Biochemist: The target is an Hpt domain-containing protein, or one domain of it: MRNEQNSKIIDYSSALERVGGDESFLKELIDLYIEDFGEKFVQLQKAVEQENLDQVKEIGHSLKGSSGNLSLPSLQEASYQMEMAGKEKNIEKAKKALTLLDQEFRQLNEFLLKNN

The starting nanobody is: DVQLVESGGGLVQPGGSLRLSCAASGDVSSILRMGWYRQAPGKQRELVATISITGRTEYADSVKGRFTISRDNAKNTVYLQMNSLRPEDTAVYYCNAKTLRLGSAFTDYWGQGTLVTVSS

The predicted pose of the binder on its target:
């Protein structure tokens, strides 16, 4: 069902519980995440283009952490794949992870627009 | 690419009201934030109001309490309700969308602008 797919995008009840039910504060944290993701995604694109796999690993790790903190399972998994691509020095895996990150970020944005 | 079309500008008396609209089309799923900016003659373009993807709003100090930004997701349209208008609000008002897409950097898209004149 749509609600099961949506919980893979964001586990909203878990995220809301973490902030004590303060929906305004949760929206602030989500906005900060979106800005941070955007900045790091631009850096990832450059790192992949330059085959800077150490930077790919570092940025993937950072996004994995922030995705987990906001209960974003699909973005957390995509970020983990990016981190592993950097750790494994595998540029083709990094290119696939870029596409996956783009797709999952767009799904998050679409979900947020629809519910706000 | 994103296209933005503004409407609703015009001539109004001080103390009056206007409502601006900005319809977004094209790659709307790439939009991270929308907003209104204005540029008065001889001045630089300045921020008026923004609305984030989660619906959070921000306003320039000069318009707080008088202007309200809002969004209709079904129409991909952002509005600026302008109340208690003053002569210093006279400007061309521009709609903006900040976007992000794989293969590019952050990109700002702008409408062509709609003129608001507040005069006796």
């Amino acid at each position: 069902m749509r609600n099961e797919q949506n919980s893979k995008i964001i586990d909203y009840s878990s995220a809301l519980e973490r902030v004590g039910g303060d929906e305004s504060f949760l929206k602030e944290l989500i906005d900060l995440y979106i800005e941070d993701f955007g900045e790091k995604f631009v850096q990832l694109q450059k790192a992949v283009e330059q085959e800077n796999l150490d930077q790919v690993k570092e940025i993937g790790h950072s996004l994995k952490g922030s995705s987990g903190n906001l209960s974003l399972p699909s973005l957390q998994e995509a970020s983990y794949q990016m981190e592993m691509a950097g750790k494994e020095k595998n540029i083709e895996k990094a290119k696939k992870a870029l596409t996956l990150l783009d797709q999952e970020f767009r799904q998050l944005n679409e979900f947020l627009l629809k519910n706000n | 690419d994103v296209q933005l079309v503004e409407s609703g500008g015009g001539l109004v008396q001080p103390g009056g009201s206007l409502r601006l609209s900005c319809a977004a089309s094209g790659d709307v799923s790439s939009i991270l934030r929308m907003g209104w900016y204005r540029q008065a003659p001889g001045k630089q373009r300045e921020l008026v109001a923004t609305i984030s993807i989660t619906g959070r709003t921000e306003y320039a100090d000069s318009v707080k309490g008088r202007f309200t930004i809002s969004r209709d997701n079904a129409k991909n349209t952002v509005y600026l309700q302008m109340n208690s208008l003053r002569p210093e609000d006279t400007a061309v008002y521009y709609c903006n969308a900040k976007t992000l897409r794989l293969g590019s950097a952050f990109t700002d898209y702008w409408g062509q602008g709609t003129l608001v004149t507040v005069s006796s």

Structural biologist: All structures and binding effects here are computed rather than measured, so they may be mistaken.

Biochemist: Numbering sequentially along each chain, what does S30F do in the binder's CDR1?

Structural biologist: It is predicted to weaken binding. Ser30 only grazes target Arg106. Phenylalanine packs against it, but the binder's Asp27 and Ser29 lose their salt bridge and hydrogen bond to that arginine, apparently a poor trade.

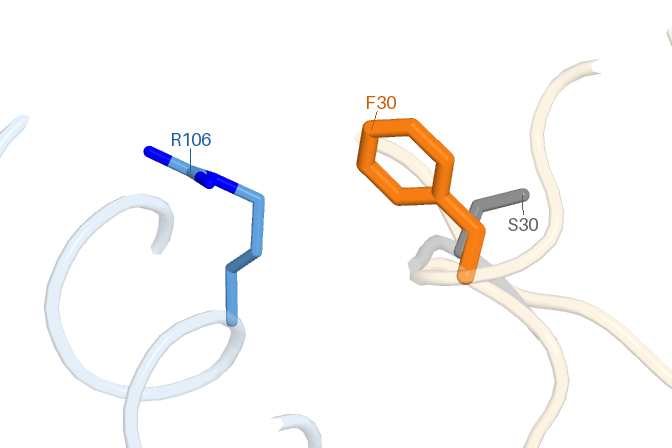
S30F beside target Arg106, with the old side chain gray, the new one orange and the target blue. These views use one predicted model apiece and draw its polar contacts as dashes; only those that persist from model to model count as bonds in the text.

Biochemist: And F106Y, in CDR3?

Structural biologist: The ranking is essentially unchanged. Phenylalanine rests on target Gly38, Glu39 and Val42, tyrosine only on Val42. Binder Leu32 gains target Ile34, while the Asp27 salt bridge goes. The starting design remains the template.

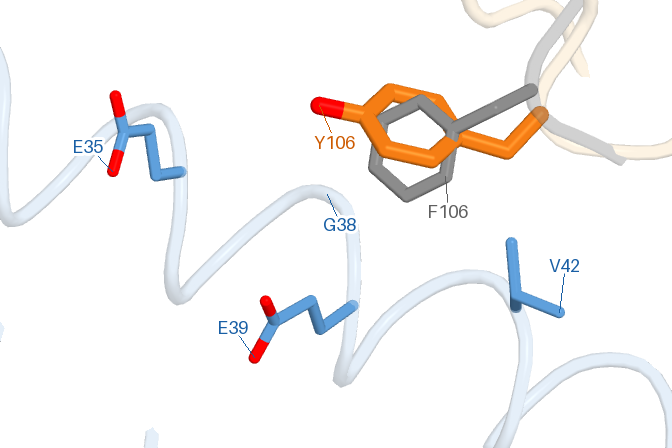
F106Y with target Glu35, Gly38, Glu39 and Val42.

Biochemist: What about R101G, also in CDR3?

Structural biologist: It is expected to hurt. It removes a positive charge near target Arg106, leaving a glycine that brushes Gln45. However, binder Leu102 loses target Gln45 and Leu98, and Leu100 trades Gly38 for Phe105. Glycine may make the loop too flexible.

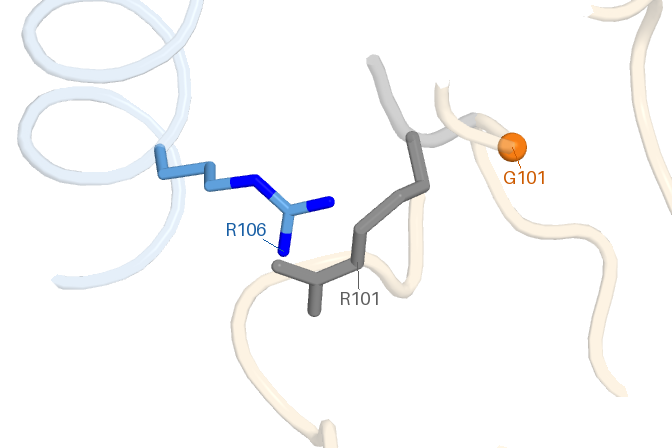
R101G with target Arg106.

Biochemist: How does S29D fare together with R56N in CDR2?

Structural biologist: The pair ranks lower. Ser29's contacts with target Arg106 and Glu110 vanish. Asparagine keeps Arg56's packing on target Glu28 and hydrogen-bonds to Ser24, but loses Lys27 and the salt bridge to Asp31. The binder also sits differently, and neither substitution can be singled out.

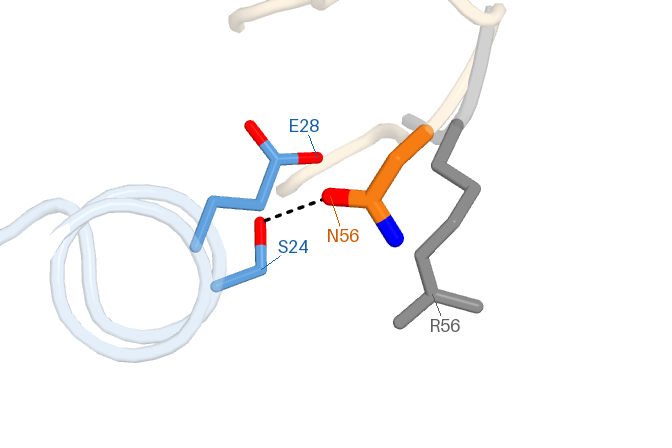
R56N with target Ser24 and Glu28, the old binder superposed on the new pose.

Biochemist: What happens with G103N in CDR3?

Structural biologist: This variant is predicted to bind more weakly. The backbone hydrogen bond to target Gln45 survives and binder Leu32 gains target Ile34, so the contacts don't explain it.

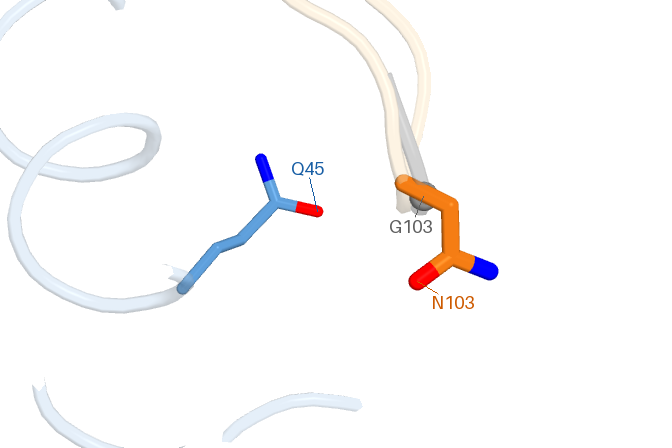
G103N with target Gln45.

Biochemist: And V28I in CDR1?

Structural biologist: The predicted effect is positive, and this becomes the template. Valine has no stable target contact, while isoleucine just reaches target Leu113. The extra carbon may extend a hydrophobic patch, though so light a touch explains little.

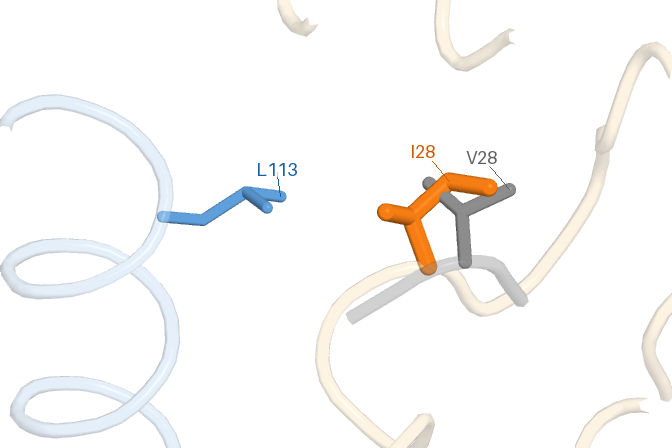
V28I with target Leu113.

Biochemist: What does I53E do in CDR2?

Structural biologist: It ranks far lower. Isoleucine nestles against target Asn109, Leu112 and Leu113; glutamate holds no lasting contact, and the binding orientation changes. Burying a charge against those leucines is probably too costly.

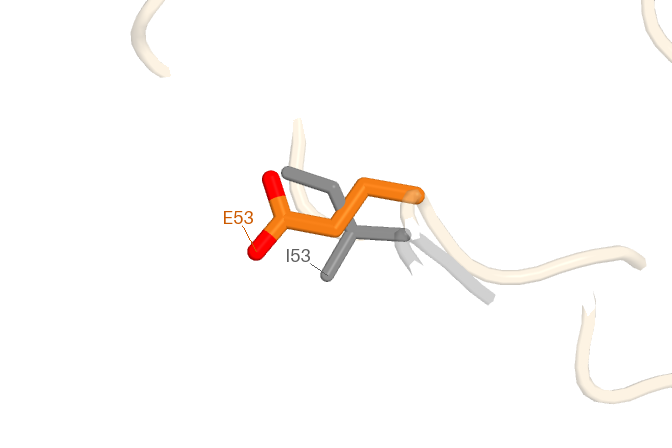
I53E, with the old binder superposed on the new pose and no target residue near enough to draw.

Biochemist: And L100K in CDR3?

Structural biologist: It is predicted to weaken binding greatly. Leucine covers target Gly38 and Phe41, a nonpolar surface that likely suits a charge poorly. With lysine the binder cannot be placed reliably, so its contacts are uncertain.

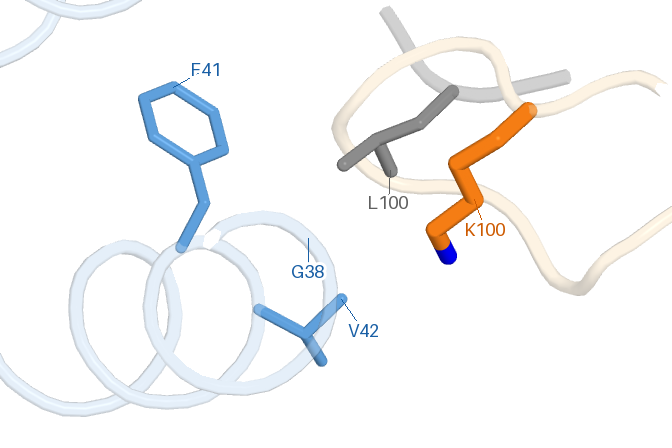
L100K with target Gly38, Phe41 and Val42.

Biochemist: What about G55Y with R56Y in CDR2?

Structural biologist: Together they are expected to hurt badly. Tyr55 packs and hydrogen-bonds at target Asn116, which glycine only skims. Tyr56 lies on target Glu28 and Asp31 without arginine's salt bridge, though binder Arg33 supplies one. Binder Thr54 loses Asp31, and framework Arg71 loses Asn116. The two rings may crowd the loop, but their effects can't be separated.

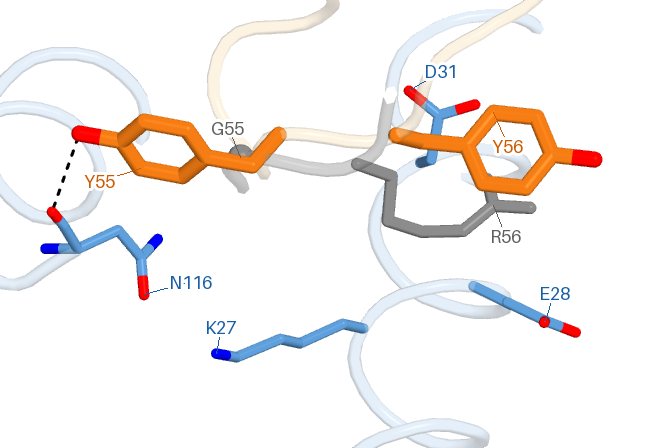
G55Y and R56Y with target Lys27, Glu28, Asp31 and Asn116.

Biochemist: How does S29E do in CDR1?

Structural biologist: The predicted effect is strongly negative. Serine hydrogen-bonds to target Arg106 and packs on Glu110. Glutamate makes a salt bridge with the arginine but sits near Glu110, where repulsion may outweigh the gain. Binder Arg71 also loses its bond to target Asn116.

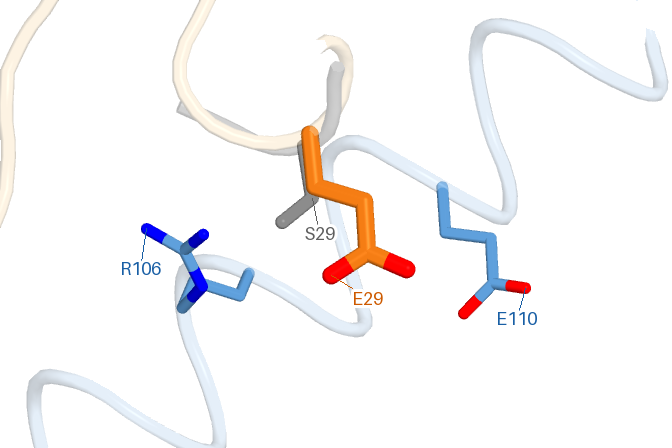
S29E with target Arg106 and Glu110.

Biochemist: And T54S in CDR2?

Structural biologist: That variant is predicted to bind much more weakly. Serine keeps the hydrogen bond to target Asp31 and the contact with Lys27, but loses packing on Ile30, Asp31 and Leu112. CDR1's bonds to target Arg106 go too. Threonine's methyl group seems to help seat the binder.

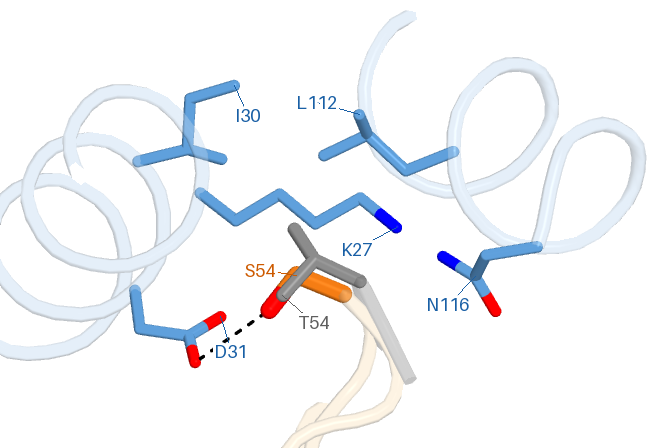
T54S with target Lys27, Ile30, Asp31, Leu112 and Asn116.

Biochemist: What about S29L combined with F106Y?

Structural biologist: The combination is predicted to bind more tightly and becomes the template. Leu29 gives up target Arg106, still packs on Glu110 and makes a backbone hydrogen bond to Asn109. Tyr106 loses target Val42 but adds hydrogen bonds to the backbone of Glu35 and Glu39. Binder Arg101 no longer crowds target Arg106, while Arg71 loses Asn116. F106Y alone made no difference on an earlier template, but S29L is untested alone, so the credit stays with the pair.

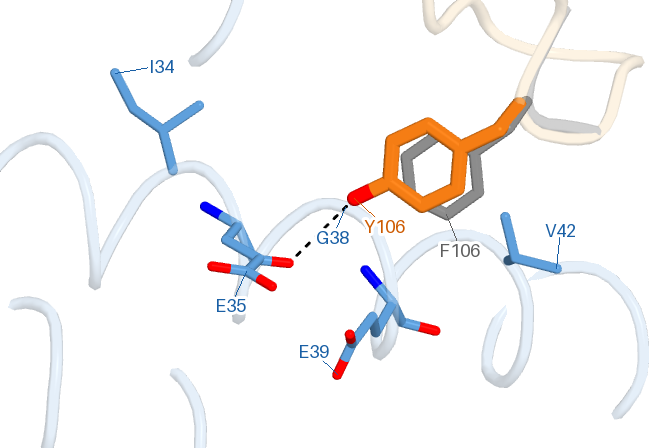
F106Y with target Ile34, Glu35, Gly38, Glu39 and Val42.

Biochemist: And A105D in CDR3?

Structural biologist: It is expected to help, and is carried into the template. Alanine hardly reaches target Val42, whereas aspartate packs against it, as binder Leu100 now does too. Binder Leu32 loses target Ile34. With no new salt bridge, a snugger CDR3 is the plausible reason.

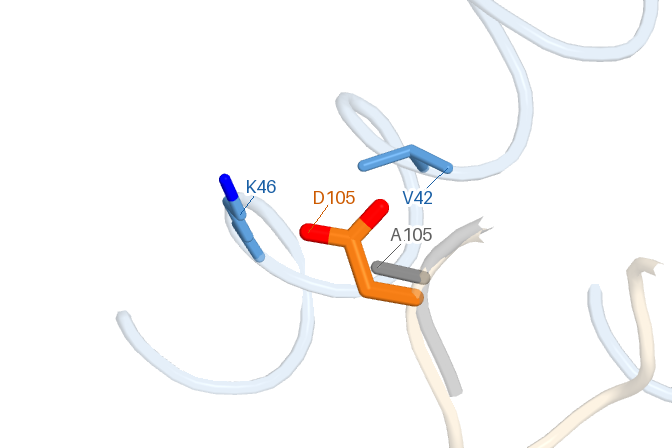
A105D with target Val42 and Lys46.

Biochemist: What does Y106R do in that loop?

Structural biologist: It ranks lower. Tyrosine lies on target Gly38 and Val42 and bonds to the Glu39 backbone, while arginine finds no stable partner. Binder Leu100 shifts from target Val42 to Phe37 and Phe105, and CDR3 loses backbone bonds to target Asp102 and Gln45. A ring seems to suit this surface better.

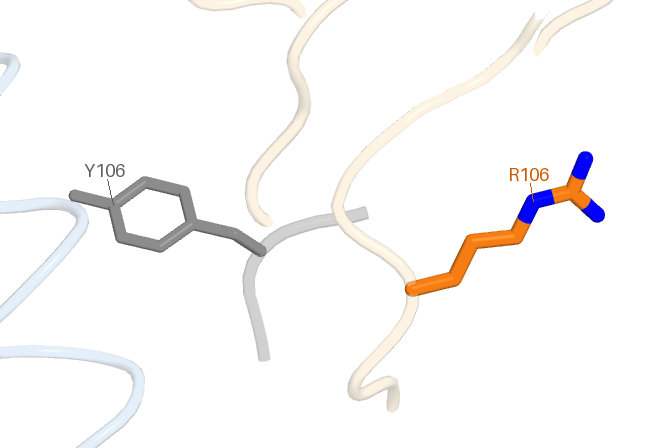
Y106R, with the old binder superposed on the new pose and no target residue near enough to draw.

Biochemist: How about D27S in CDR1?

Structural biologist: It is predicted to weaken binding sharply. The salt bridge to target Arg106 disappears, and serine offers nothing in its place. In CDR3, Leu100 loses target Val42, and Leu102 loses Thr99 and its bond to Asp102. The charge pair may steady the wider interface.

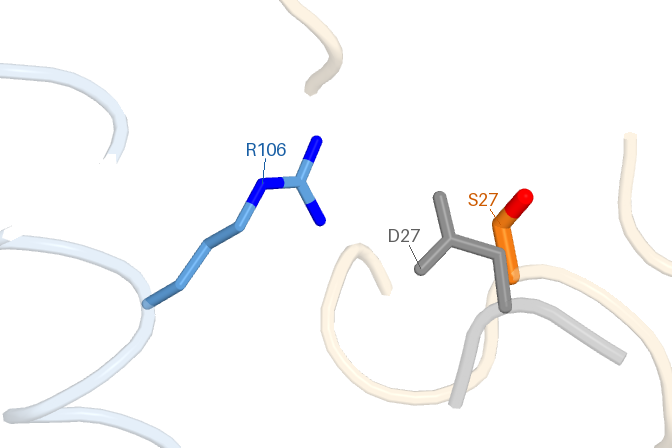
D27S with target Arg106.

Biochemist: And R56H in CDR2?

Structural biologist: It ranks about level, so the template stays. Histidine keeps target Glu28 but loses Lys27 and the salt bridge to Asp31, suggesting that this bridge is dispensable.

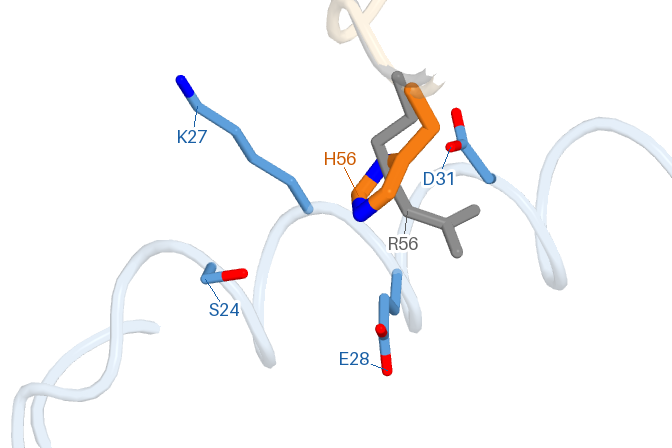
R56H with target Ser24, Lys27, Glu28 and Asp31.

Biochemist: Which design is best overall?

Structural biologist: The one carrying V28I, S29L, A105D and F106Y, which ranks far higher than the start and has a confidently predicted interface: DVQLVESGGGLVQPGGSLRLSCAASGDILSILRMGWYRQAPGKQRELVATISITGRTEYADSVKGRFTISRDNAKNTVYLQMNSLRPEDTAVYYCNAKTLRLGSDYTDYWGQGTLVTVSS

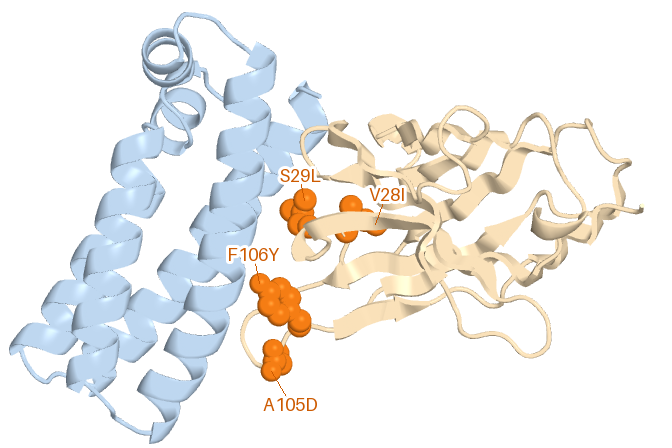
The final complex, with the target pale blue, the binder pale orange and the substituted side chains as orange spheres.

Biochemist: So what does this target want from a binder?

Structural biologist: The predictions favor hydrophobic packing on its helices, framed by a few polar bonds. Binder Ile53 covers target Ile34, Leu112 and Leu113, while Leu100 and Leu102 cover the patch around Phe41. Position 54 favors threonine, which both packs and hydrogen-bonds to target Asp31, and position 27 favors an acid facing target Arg106. Position 106 suits an aromatic ring over target Gly38 and Val42. Isoleucine at 28, aspartate at 105 and leucine at 29 paired with tyrosine at 106 are also favored, while 56 accepts arginine or histidine.

The predictions argue against charges at binder positions 53 and 100, an acid at 29 near target Glu110, arginine at 106, a bulky ring at 30 and paired tyrosines at 55 and 56. They also favor keeping the binder's Arg101 and Gly103, which may preserve the shape of CDR3.